# An antibody Fv against a SiaC family protein

Our target was a SiaC family regulatory phosphoprotein domain-containing protein from a Crocinitomicaceae bacterium. Its site combined helical stretches bearing hydrophobic side chains with loops rich in acidic ones.

The target sequence: MNEFSEPKIEKNETNGVISITGISMMEDAMDFYKPLKDWADDYLKSNNNLVIDFELNYFNSSSAKQFIQLISKLEEDEYEGKVIWKYPNDHIIMYDRGKELEAILDVPFEFVGT

The starting Fv: VH: QVQLQESGPGLVKPSETLSLTCTVSGFSVSKYRLHWVRQAPGKGLEWLGVILRTGTTTYNTPFTSRLTISVDTSKNQFSLKLSSVTAADTAVYYCARLSLSDKTHWGQGTLVTVSS VL: EIVLTQSPDFQSVTPKEKVTITCRASQSVISILHWYQQKPDQSPKLLIKHSDELISGIPSRFSGSGSGTDFTLTINSLEAEDAATYYCQQAYKYPWTFGQGTKLEIK

Predicted starting complex, target first:
Amino acid sequence: MNEFSEPKIEKNETNGVISITGISMMEDAMDFYKPLKDWADDYLKSNNNLVIDFELNYFNSSSAKQFIQLISKLEEDEYEGKVIWKYPNDHIIMYDRGKELEAILDVPFEFVGT
Amino acid sequence: QVQLQESGPGLVKPSETLSLTCTVSGFSVSKYRLHWVRQAPGKGLEWLGVILRTGTTTYNTPFTSRLTISVDTSKNQFSLKLSSVTAADTAVYYCARLSLSDKTHWGQGTLVTVSS
Amino acid sequence: EIVLTQSPDFQSVTPKEKVTITCRASQSVISILHWYQQKPDQSPKLLIKHSDELISGIPSRFSGSGSGTDFTLTINSLEAEDAATYYCQQAYKYPWTFGQGTKLEIK
């Protein structure tokens, strides 16, 4: 198995939803996430309802930086979306990592056990 | 235009409670994490605590028994109360919105002197 | 608690020279590390967010680098107006913490 894993990214412009699913363990997470951050910047120029849906089994520290940068784009007074943080019910560490992100960001989170 | 402005007594007696209000304009206090930071004369910056969007508070360890941060959404204000003060609590007190984006804003700061 | 240690505490420098200030964290803050400038009787001014992202309106002579535990603020050609105290600040875990500060003076 490759020690570096990329998550599945889906962008739904019609509904204003980004989905990030799987394992995020790239060595160069900035290059991988840059197109998504650029897409989010463009979407947010005309919209305030972007939802970011995370369903991750694992992510490394370079990915965490990218998530913080991506989610921080939603910190606007008129923002009407949220972050959905899906975590395996038997994986308390992933829930705790989501709570740590919520605590340092000005964006609503919804936690969903799977 | 975002503004934060500290107000309260500039002089507080030892053992009493230091009480400050931050009046906010340009954003809603209900939508952001809101911080207090202080700086004793000639010293560095000291983070005191935060109130989260949920109303949950987290305080710096030395202050957990003495510090209260609260929000009044009807007045768009948030406040700090620090009980049992000593001369060591003499400092400039800042209220702030400290974002991980470029939307970070500080108040002017207000000097509070603890003296008999 | 994540302790931030800056070096040096104080530096007297000649205009147009390069200045380097370091900040070491007692545990990883990944890259959630900010740099502030503070002049006497003023509020702190954010210069750099996330280790290396220059804030709009800040002169390009300022730059930041580092990740994990070791971070650097660089002023590439010091100007007289840069005389100030500089703080690093981590925003990764509560309690948030500041470095002890580095005071720069002009010779």

All structures and binding effects here came from computation, not from measurement at the bench. Binder residues are marked heavy or light and numbered sequentially along each chain. In each round, a script mutated the current lead, the best design up to that point.

## Around the target's K65 and I104

With light S31G applied, predicted binding was greatly enhanced, and this variant became the current lead. Serine had rested against target K65, which glycine only grazed. Elsewhere, heavy L100 met target L105, light H50 met target Q69, and light K93 formed a salt bridge with target E100. Removing the side chain may have let the Fv settle closer.

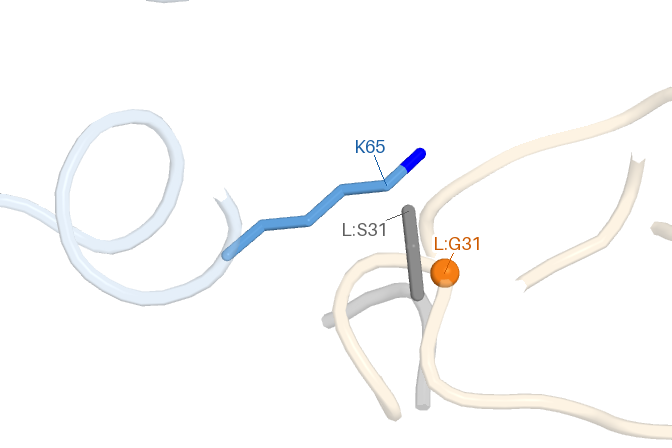
Light S31G beside target K65, with the old side chain gray, the new one orange and target residues blue. Throughout, dashed lines are the polar contacts of just the one model drawn; the text counts only contacts that most of the models share.

Our model estimated that heavy R33Q left binding about the same, so the lead stood. Glutamine kept the backbone hydrogen bond and packing with target D106, but lost arginine's salt bridge to it and the contacts with target I104 and L105. Heavy R53 took over the salt bridge, perhaps compensating.

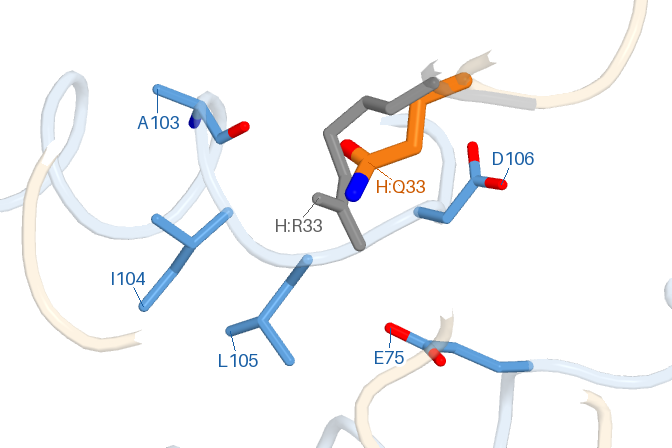
Heavy R33Q with target I104, L105 and D106.

The complex bearing light W96Y was likely tighter than with the current lead, and the mutation was kept. Tryptophan had packed against target I104, whereas tyrosine hardly reached it, and light I30 left target S61. These contacts did not explain the gain.

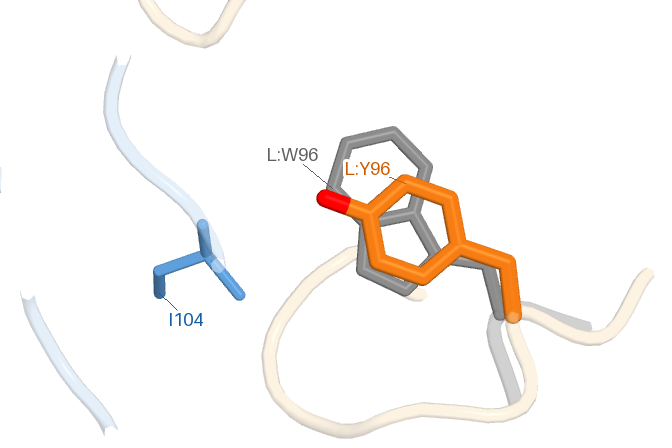
Light W96Y beside target I104.

## The acidic loops and the neighbouring helix

Heavy Y32H and light I32R modified the binder together, and its predicted affinity fell sharply, so neither was kept. The tyrosine had hydrogen-bonded to target D77, and the isoleucine had lain against target I68. The variant could not be placed reliably. A charge beside hydrophobic I68 may have been costly, but either mutation could have been responsible.

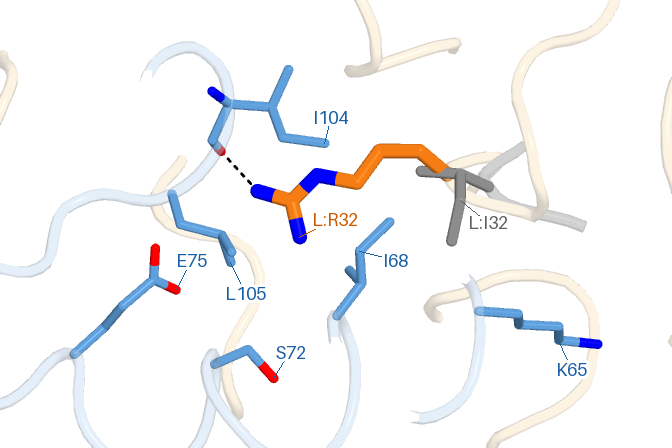
Light I32R with target K65, I68 and S72.

The prediction placed heavy R53G with light E53Q below the current lead. Glycine gave up arginine's packing against target D106 and P108 and its hydrogen bond to the V107 backbone. Glutamine lost glutamate's hydrogen bond to target Q69. Both chains shed contacts, so neither mutation could be singled out.

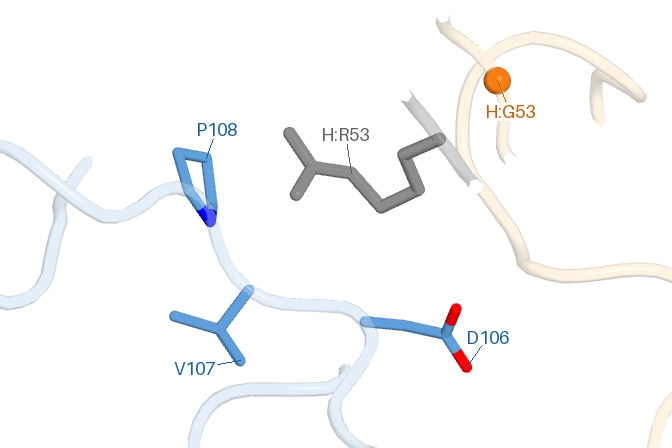
Heavy R53G with target D106, V107 and P108.

## The CDR3 loops and heavy CDR1

With light A91W applied, binding was presumably much reduced. Despite its size, tryptophan only brushed target I104, as alanine had. The light K93 salt bridge to target E100 disappeared, and heavy S101 now bonded to target E75 through its backbone instead. The added bulk may have shifted the fit.

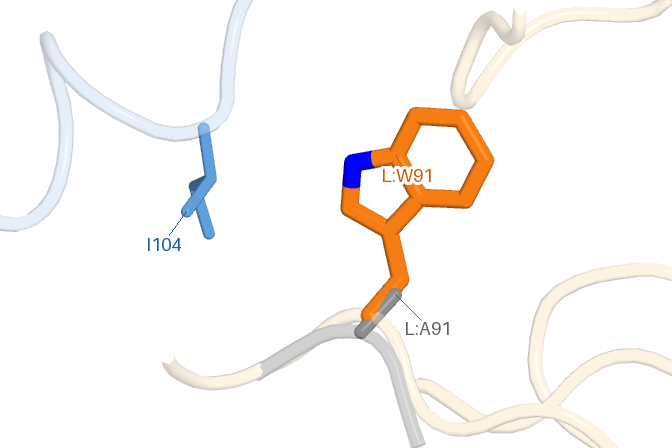
Light A91W beside target I104.

Our model estimated that heavy G26F with heavy S101T diminished binding. Glycine had just reached target D77, while phenylalanine found no stable partner. Threonine leaned on target S72 but lost serine's hydrogen bond to target E75. That bond may have mattered, although this round did not isolate it.

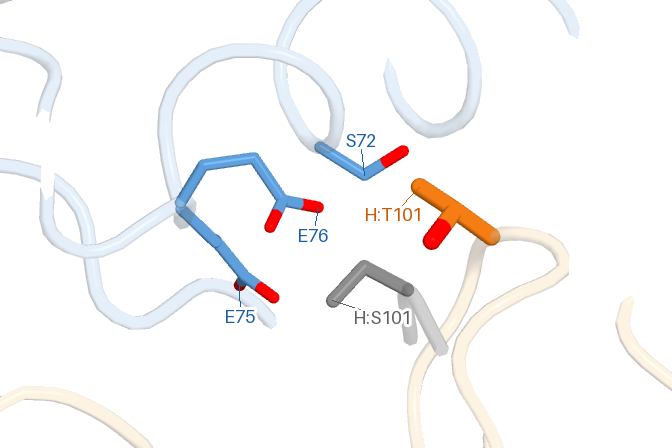
Heavy S101T with target S72, E75 and E76.

The complex bearing heavy Y32F was likely about as tight as with the current lead, which stayed. Without the hydroxyl, the hydrogen bonds to target D77 vanished, but the ring packed against D77 and D106, and heavy R97 gained a salt bridge to D77. The hydroxyl therefore seemed dispensable.

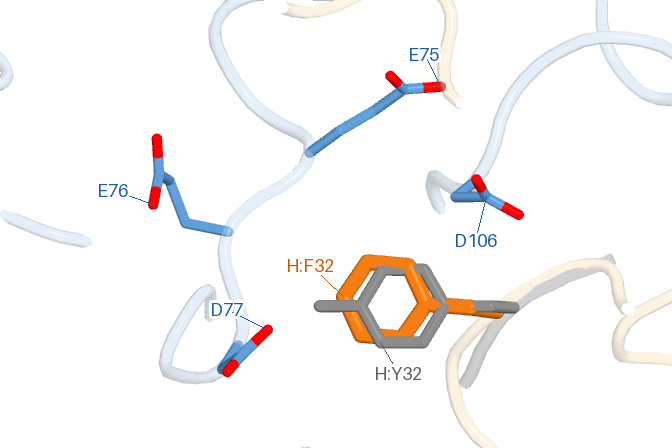
Heavy Y32F with target D77 and D106.

Heavy Y32I and heavy L100I came next, and expected affinity fell steeply. Heavy I32 lost the hydrogen bonds to target D77 and scarcely met D106. Heavy I100 contacted target I68 and S72, where leucine had covered I104 and L105. The missing ring, the differently branched side chain or both could have been the cause.

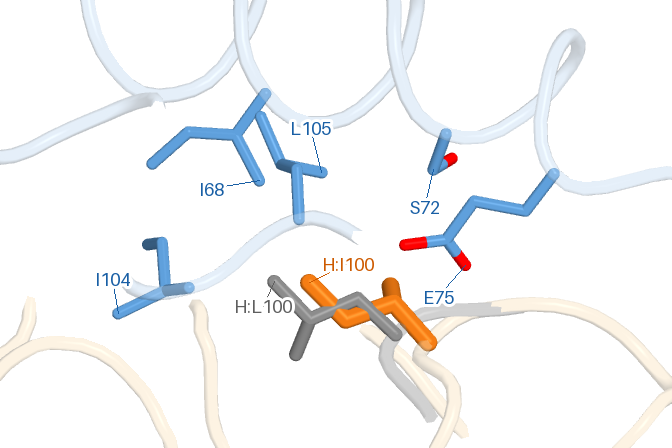
Heavy L100I with target I68, S72, I104 and L105.

## Light CDR3 and CDR1

The prediction placed light K93R level with the current lead, and lysine stayed. Both side chains formed a salt bridge with target E100, suggesting that either positive group served.

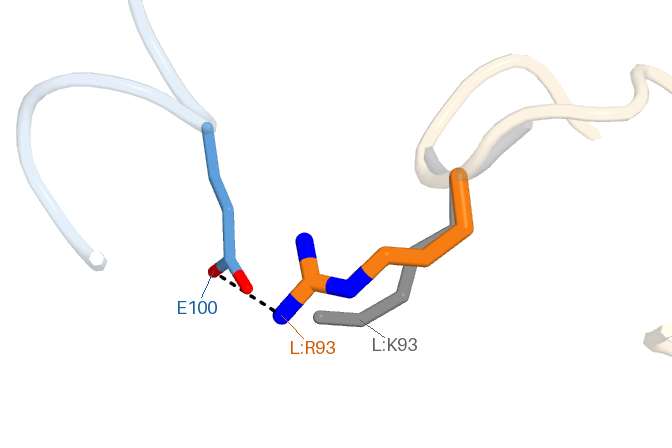
Light K93R beside target E100.

With light I32G and light Y96W applied, binding was presumably far weaker. Glycine removed the hydrophobic contact with target I68, while tryptophan, like tyrosine, only skimmed target I104. The salt bridge to target E100 also went. This pair undid an earlier favourable mutation, so the drop could not be assigned to glycine alone.

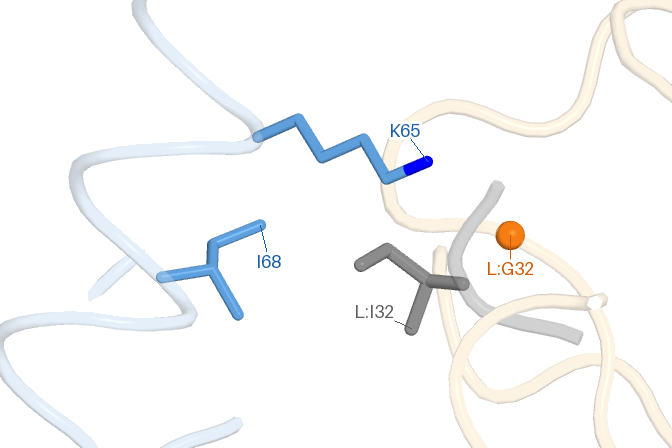
Light I32G with target K65 and I68.

## The target backbone and nearby acidic residues

Our model estimated that heavy R33H with heavy L100N boosted binding, and both entered the lead. Histidine gave up arginine's salt bridge to target D106 but kept its packing, and it hydrogen-bonded to the backbone of target E102, A103 and L105. Asparagine traded leucine's packing against target I104 and L105 for contact with I68 and a hydrogen bond to the I104 backbone, a role arginine had filled. Compact polar side chains seemed to suit this exposed backbone, though the credit belonged to the pair.

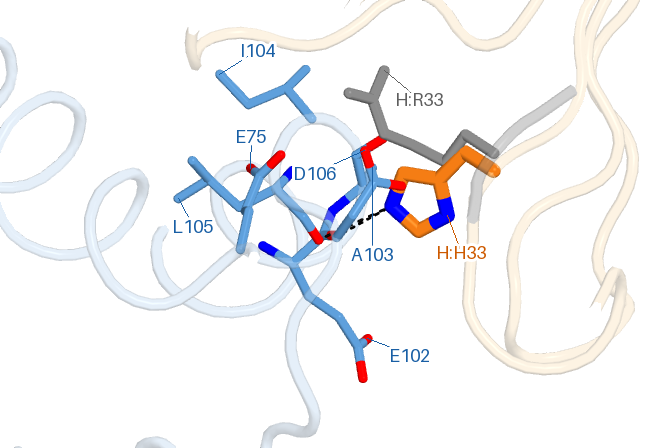
Heavy R33H with target E102 through D106.

The complex bearing heavy R97N was likely no different in strength, so arginine stayed. In the current lead it formed a salt bridge with target D77, whereas asparagine made no lasting contact. That bridge apparently added little, as is common when water competes for the charges.

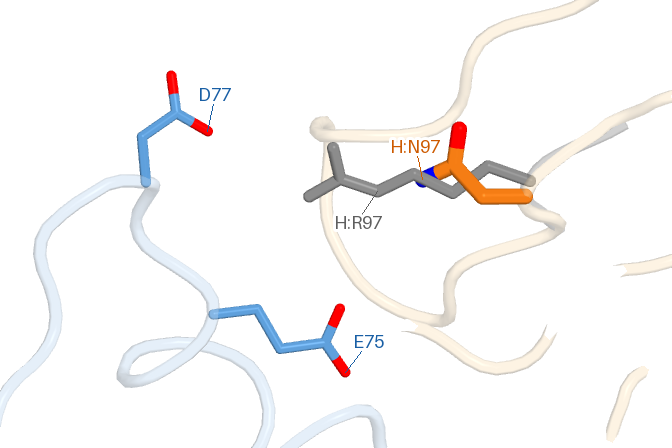
Heavy R97N with target E75 and D77.

Heavy Y32F and heavy K103S modified the binder together, and modelled affinity held steady, leaving the lead unchanged. Phenylalanine again lost tyrosine's hydrogen bonds while staying against target D106. Serine replaced lysine's salt bridge to target E76 with hydrogen bonds to E76 and the E75 backbone, perhaps an even exchange.

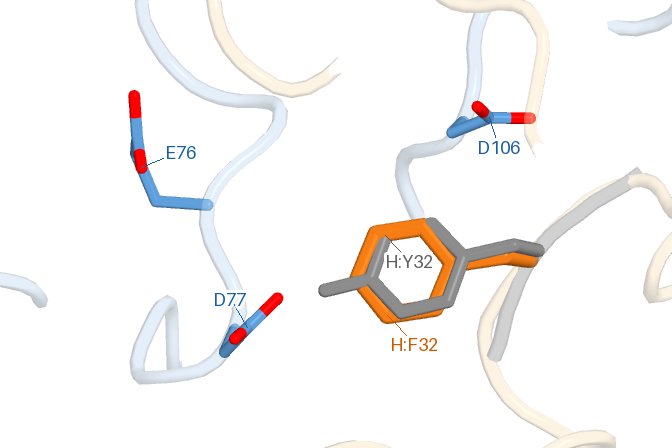
Heavy Y32F with target E76, D77 and D106.

## Heavy CDR2 and light CDR1

The prediction placed heavy T54N with light G31W far below the current lead. Asparagine, like threonine, only grazed target E102. Tryptophan pressed against target K65 and I68, where glycine had made little contact, while heavy N100 and S101 lost their packing. The large ring may have propped the interface open, though it was not tested alone.

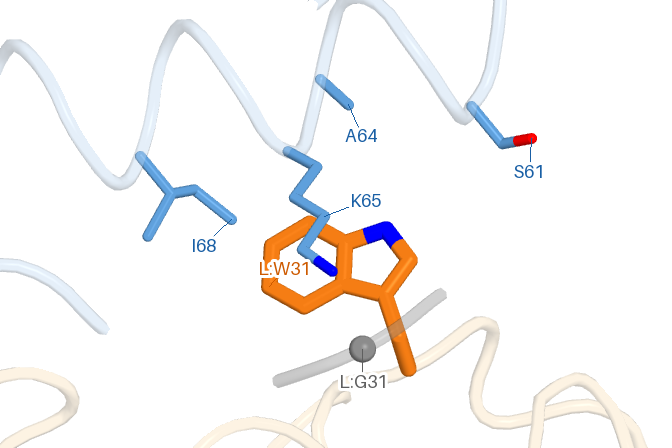
Light G31W with target S61, A64, K65 and I68.

## The interface as a whole

The best design carried light S31G, light W96Y, heavy R33H and heavy L100N. It was predicted to bind far better than the start, with a confidently modelled interface.

Its sequence: VH: QVQLQESGPGLVKPSETLSLTCTVSGFSVSKYHLHWVRQAPGKGLEWLGVILRTGTTTYNTPFTSRLTISVDTSKNQFSLKLSSVTAADTAVYYCARLSNSDKTHWGQGTLVTVSS VL: EIVLTQSPDFQSVTPKEKVTITCRASQSVIGILHWYQQKPDQSPKLLIKHSDELISGIPSRFSGSGSGTDFTLTINSLEAEDAATYYCQQAYKYPYTFGQGTKLEIK

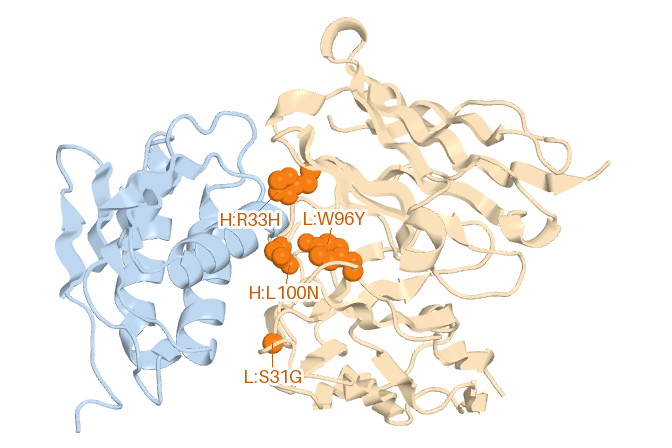
The final complex, with the target pale blue, the binder pale orange and side chains that differ from the start as orange spheres.

So what did this target want? Along its backbone from E102 to D106, the predictions favoured compact hydrogen-bonding side chains, heavy H33 and N100 together. Around them, they favoured an aromatic ring at heavy 32, heavy R53 along target D106 to P108, heavy S101 at target E75, hydrophobic light I32 against target I68, and light E53 at target Q69, although that evidence came largely from paired mutations. Beside target I104, tyrosine was preferred to tryptophan at light 96.

The predictions tolerated either lysine or arginine at light 93, and neutral polar replacements at heavy 97 and 103. They favoured keeping light 31 and 91 small, and avoiding both bulky rings there and combinations that replaced light I32 with a charge or with glycine.